Editing a nanobody against a Bacillales adhesin

Target, a Bacillales adhesin or possibly one domain of it: MIITDQAKSYIEKMMKENGEINLRFTFEGIGCCGPNFGVTLSEQQEDDKVEIINGINVSVDKRVVDATENITLDFEGTEEDGGLVFQNNNSCC

Starting nanobody (VHH): QLQLVESGGGLVQAGGSMRLSCAASRNIVLNTMGWHRQAPGKQRELVAKIAFKRTYYADSVKGRFTISRDNTKNTVYLQMNSLKVEDTAVYYCAAKSIGQGWAYWGQGTQVTVSS

Computed backbone of the complex, before any changes:
């Protein structure tokens, strides 16, 4: 998993505004290409895979570890009109 | 999985005000959140959305409706003022998934504006 510097800057801003220090990849059910995942600012859960990526505390639900291993979390658009995106997020449907 | 529950709907007289709430089951600070509505016999339409510090409003509600959120309570609000009979609809809270459209939906709350 890669977190770009642009994504890092946005995530750190949201962490500061919300008093959170952990980025969590959540299980969002099963899709046609396997597990779906989401991203939120929340505490680590028991049995999460934990690591620091580009200086960000990251925890990953064990059910989505394989699905998130090769993604890039990036930021597209301007600071005021942009958002987080996944690069290399395979669209098998 | 993200679950959304709307509340605050009901019957209100034209010209009145009402505030809808949407409680999220987890932190939504990274999500684009929105309110959609569906009037009888019509297609569901986006009413308002909030992402980051930016808001969007449909032309039919600009100046009358205000979307906001409280990230400490994981809650999104729609303040509806100067209500009209044509605002009568089921109002749905929705959230975008990163890389997808509106992926998470509440079950809706009825708003009825009487003349």

The site spans a target helix bearing Met14 and Glu17, strands bearing Glu28 and the hydrophobic Val39, Leu41, Leu84 and Phe86, and an acidic loop from Glu79 to Gly82. All structures and outcomes here are computed, so experiments might tell a different story.

Numbering is sequential along each chain and follows no antibody scheme. Below, residues belong to the nanobody unless marked as the target's. Each variant is made from, and compared with, the working design, meaning the best so far.

Problem. Arg26 in CDR1 forms a salt bridge with target Glu28, and Ile98 in CDR3 rests against target Val39, Leu84, Val85 and Phe86. Is any binding penalty predicted from R26I/I98R?

Solution. Yes, a penalty, and no reliable pose emerges. Losing the salt bridge or putting a charge on a hydrophobic patch could each be responsible.

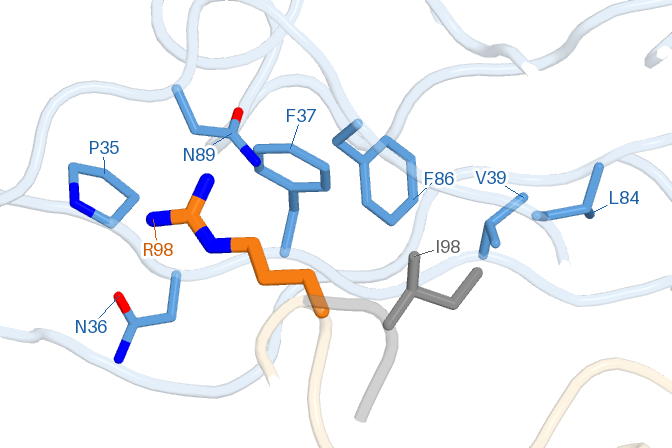
I98R near target Val39, Leu84 and Phe86, with the old side chain gray, the new one orange and target residues blue. These views use one predicted model apiece and draw its polar contacts as dashes; the discussion ignores those that don't recur across predictions.

Problem. Ile98 covers that same hydrophobic patch. Is I98V likely to strengthen predicted binding?

Solution. No, it is probably neutral. The shorter valine touches only target Phe86, suggesting that a slightly smaller hydrophobic residue suffices. Ile98 stays.

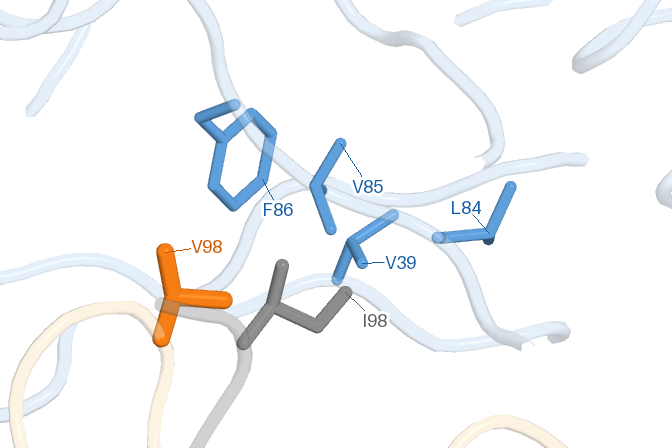
I98V beside target Val39, Leu84, Val85 and Phe86.

Problem. Arg54 in CDR2 lies against target Glu80 and Asp81, hydrogen-bonding to the former's backbone. Say whether R54Y raises predicted binding.

Solution. It doesn't; modelled binding is flat. Tyr54 hydrogen-bonds to target Glu79 and touches target Glu80, apparently trading one polar attachment for another. Arg54 stays.

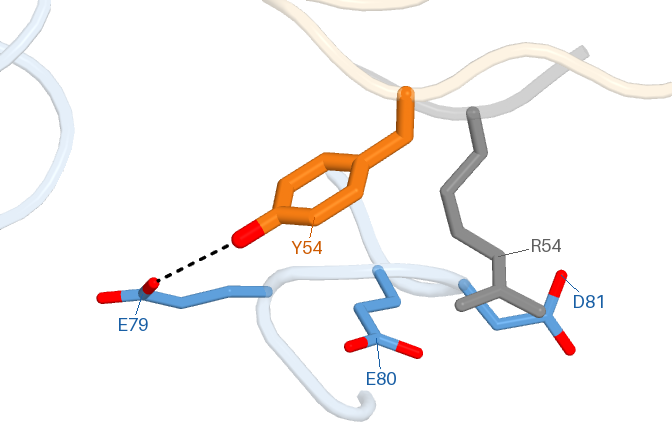
R54Y beside target Glu79, Glu80 and Asp81.

Problem. Leu30 in CDR1 nestles among target Met14, Val39, Thr40, Leu41 and Leu84. Any predicted binding penalty from L30Q?

Solution. Yes, a penalty, with the pose left uncertain. A polar amide probably suits this largely hydrophobic pocket poorly.

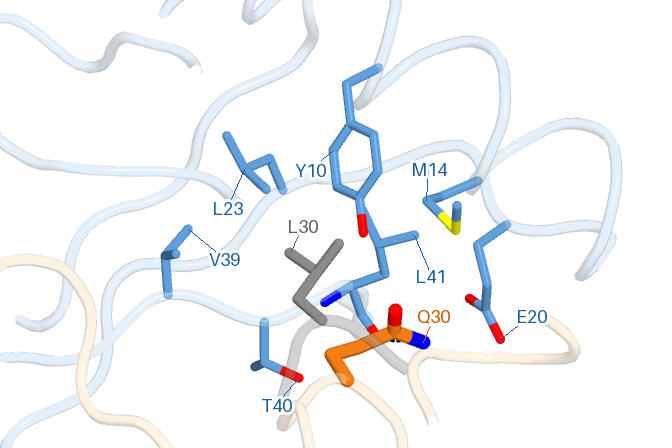
L30Q near target Met14, Val39, Thr40 and Leu41.

Problem. Phe52 in CDR2 leans on the target helix at Tyr10, Lys13 and Met14. Is F52Y likely to strengthen modelled binding?

Solution. Yes, likely. Tyr52 touches target Lys13, Met14 and Glu17, and hydrogen-bonds to that glutamate. The hydroxyl plausibly adds a polar anchor while the ring keeps packing. F52Y enters the working design.

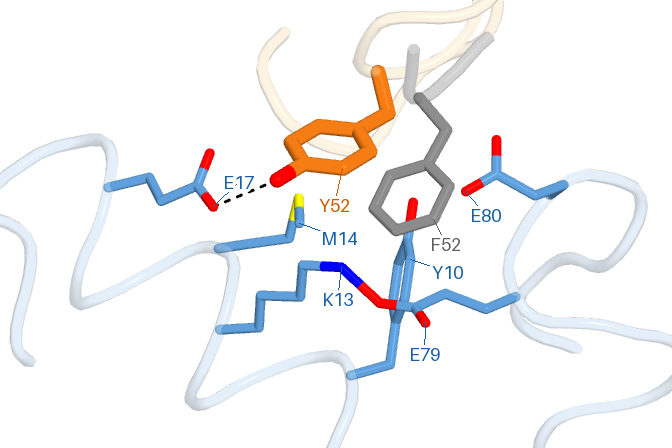
F52Y beside target Tyr10, Lys13, Met14 and Glu17.

Problem. Thr32 in CDR1 has no lasting target contact, while Tyr52 bonds to target Glu17. Say whether T32P/Y52F raises predicted binding.

Solution. It doesn't; it lowers it, and the complex cannot be modelled with confidence. The reversion removes the helpful hydroxyl. Proline might also distort CDR1, but its share is unknown.

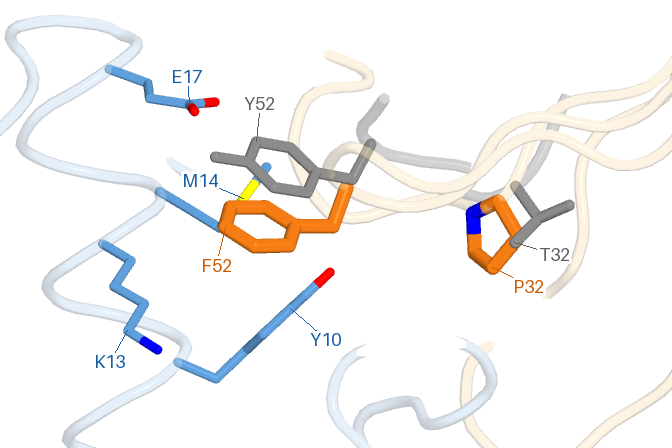
T32P/Y52F with target Tyr10, Lys13, Met14 and Glu17.

Problem. Leu30 occupies its pocket, and Arg54 now hydrogen-bonds to the backbone of target Glu79, Glu80 and Gly82. Any computed binding penalty from L30K/R54G?

Solution. Yes, a large one, with no dependable pose. Lysine brings charge to a hydrophobic site and glycine has no side chain to reach the loop, so either or both may matter.

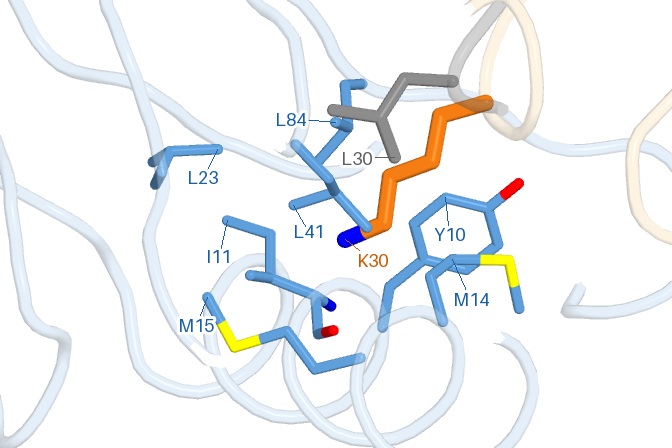
L30K, laid onto the earlier design's pose, near target Met14, Leu23, Leu41 and Leu84.

Problem. Arg26 pairs with target Glu28, and neighbouring Asn27 hydrogen-bonds to target Thr40 and the backbone of target Leu41. Is R26Y/N27V likely to strengthen predicted binding?

Solution. No, it probably weakens it, and the nanobody's placement is unclear. The edits remove both a positive charge and a hydrogen-bonding amide, and their effects cannot be separated.

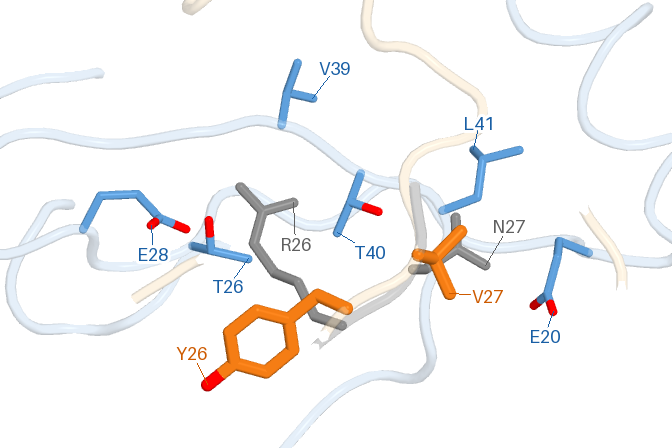
R26Y/N27V near target Glu28, Thr40 and Leu41.

Problem. Leu30 sits between the target's helix and strands, while Arg54 holds the acidic loop. Say whether L30W/R54A raises modelled binding.

Solution. It doesn't; predicted binding falls sharply, leaving no trustworthy pose. Tryptophan may overfill the pocket, and alanine's side chain cannot hydrogen-bond. Neither edit can be blamed alone.

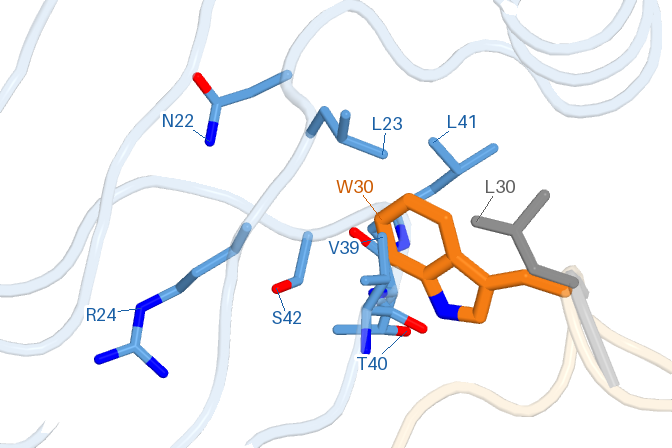
L30W, laid onto the earlier design's pose, near target Leu23, Val39, Thr40 and Leu41.

Problem. Asn27 hydrogen-bonds to the target strand at Thr40 and Leu41. Any predicted binding penalty from N27Y?

Solution. Yes, a large one. The new contacts cannot be assigned reliably, but a bulky ring probably fails to fit where the compact amide meets the strand.

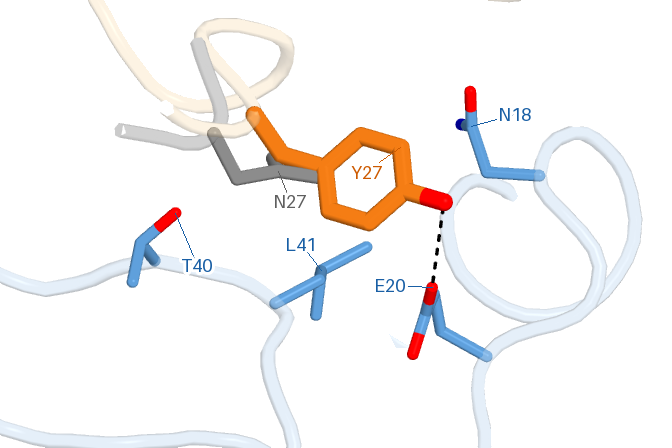
N27Y near target Asn18, Glu20, Thr40 and Leu41.

Problem. Leu30 reaches target Met14, Val39, Thr40, Leu41 and Leu84. Is L30M likely to strengthen computed binding?

Solution. No, it probably weakens it. Met30 keeps the other contacts but loses target Leu84. Hydrophobicity alone seems insufficient, and leucine's branched shape may fill the pocket better.

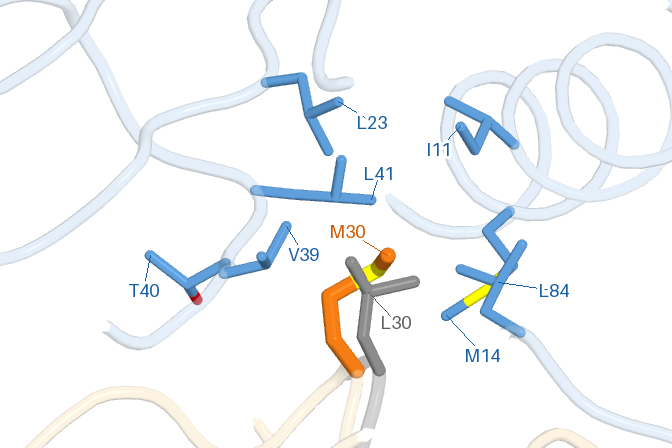
L30M among target Met14, Val39, Thr40, Leu41 and Leu84.

Problem. Arg54 bonds to the target loop's backbone and lies along target Glu80 and Asp81. Say whether R54L raises predicted binding.

Solution. It doesn't; it lowers it greatly, and no convincing pose is found. Since tyrosine is tolerated in an earlier variant, the likely need is a side chain that can hydrogen-bond to the loop, whether charged or not.

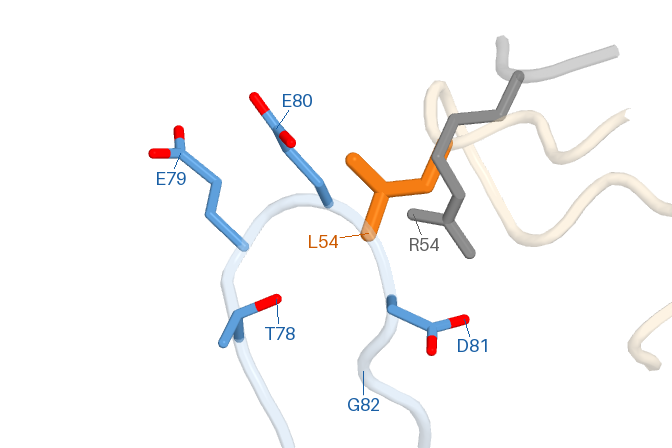
R54L beside target Glu79, Glu80, Asp81 and Gly82.

Problem. Lys96 in CDR3 makes no consistent contact with the target. Any predicted binding penalty from K96E?

Solution. None; the prediction is a bonus. Glu96 has no regular target partner either, so the contacts do not explain the gain. K96E joins the working design.

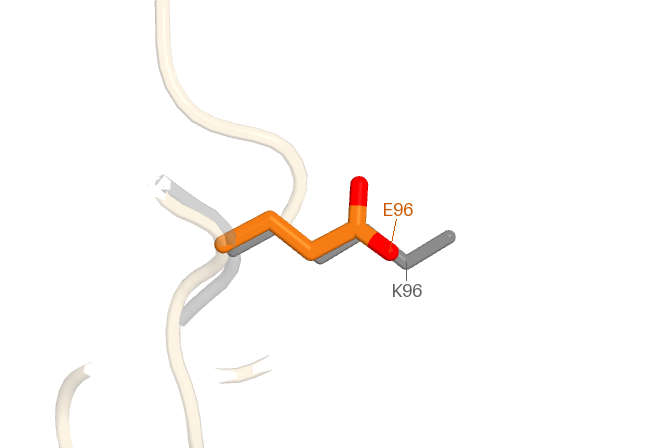
K96E, with no target residue close enough to be drawn.

Problem. Asn27 bonds to target Thr40 and Leu41, and Ile98 covers the patch around target Phe86. Is N27D/I98V likely to strengthen modelled binding?

Solution. No, it probably weakens it. Val98 keeps the whole patch this time. Asp27 still bonds to target Thr40, but loses the hydrogen bond to target Leu41 and sits near the negative target Glu20. Repulsion in this pose may contribute, though Asp27 is not tested alone.

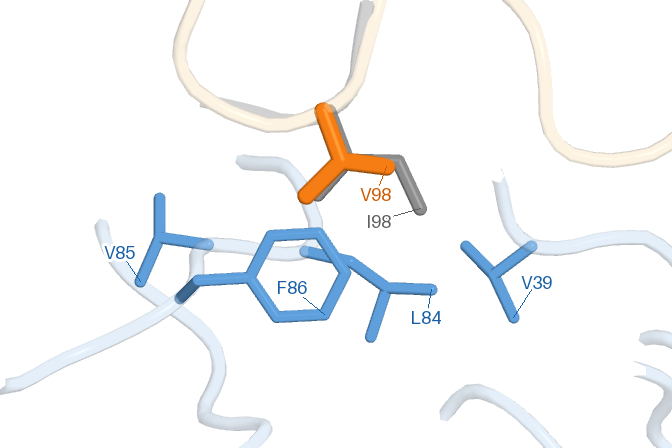
I98V with target Val39, Leu84, Val85 and Phe86.

Problem. Asn27 holds target Thr40 and Leu41, while Tyr104 in CDR3 now only grazes target Glu28. Say whether N27D/Y104W raises predicted binding.

Solution. It does. Trp104 lies against target Glu28 and hydrogen-bonds to it. Asp27 touches target Thr40 and Leu41, bonding to the latter's backbone. Gln1 also gains contact with target Gly29, and Arg26 with target Thr40. The larger ring may help seat this edge of the interface, but the credit belongs to the pair. Both edits are carried forward.

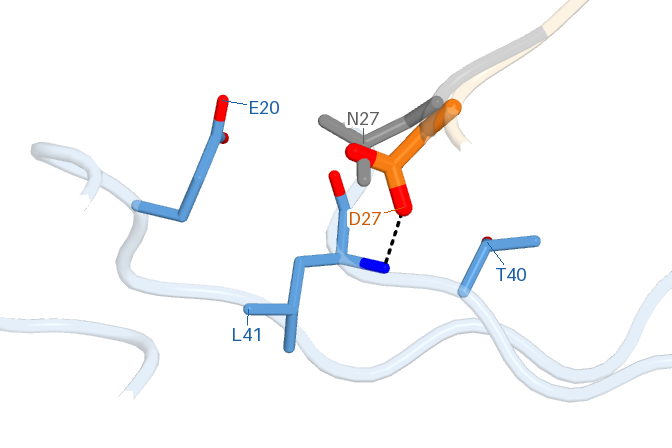
N27D near target Glu20, Thr40 and Leu41.

Problem. Trp104 offers target Glu28 both a packing surface and a hydrogen bond. Any computed binding penalty from W104K?

Solution. Yes, a large one. Lys104 forms a salt bridge with target Glu28, yet Gln1 loses target Gly29, and Asp27 no longer rests against target Thr40 and Leu41. The ring seems to support the surrounding fit in a way that charge pairing cannot replace. Trp104 stays.

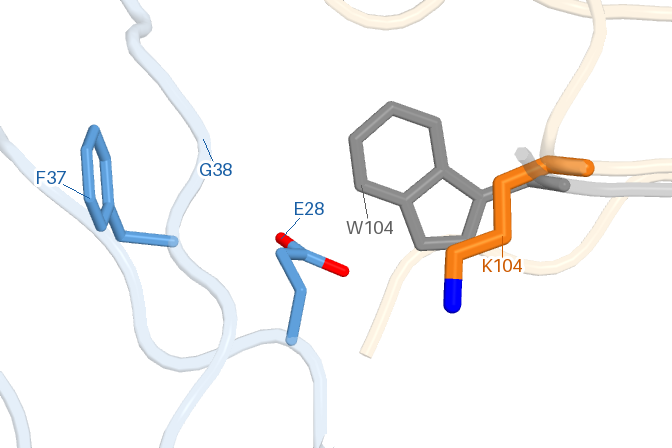
W104K near target Glu28, Phe37 and Gly38.

The best design overall carries N27D/F52Y/K96E/Y104W: QLQLVESGGGLVQAGGSMRLSCAASRDIVLNTMGWHRQAPGKQRELVAKIAYKRTYYADSVKGRFTISRDNTKNTVYLQMNSLKVEDTAVYYCAAESIGQGWAWWGQGTQVTVSS

It is predicted to bind far better than the starting nanobody, with moderate confidence in the modelled interface.

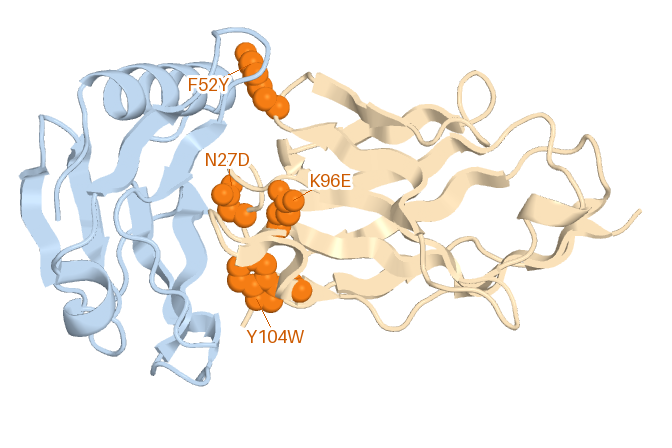
The final complex, with the target pale blue, the nanobody pale orange and side chains that differ from the start as orange spheres.

The predictions favor a hydrophobic centre surrounded by polar attachments. Leu30 suits the pocket between target Met14, Val39, Leu41 and Leu84 better than any replacement tried. Ile98 covers the patch around target Phe86, where valine alone is about equivalent. Tyr52 gives the target helix a ring and a hydrogen bond, while position 54 needs a hydrogen-bonding side chain, arginine or tyrosine, for the acidic loop. Arg26 and Trp104 flank target Glu28, and position 27 prefers a compact polar residue, either asparagine or aspartate paired with Trp104. Glu96 is favored without an evident contact.

The predictions argue against polar or differently shaped residues at position 30, a bulky ring at 27, a purely hydrophobic side chain at 54, and lysine at 104, even though it gains a salt bridge.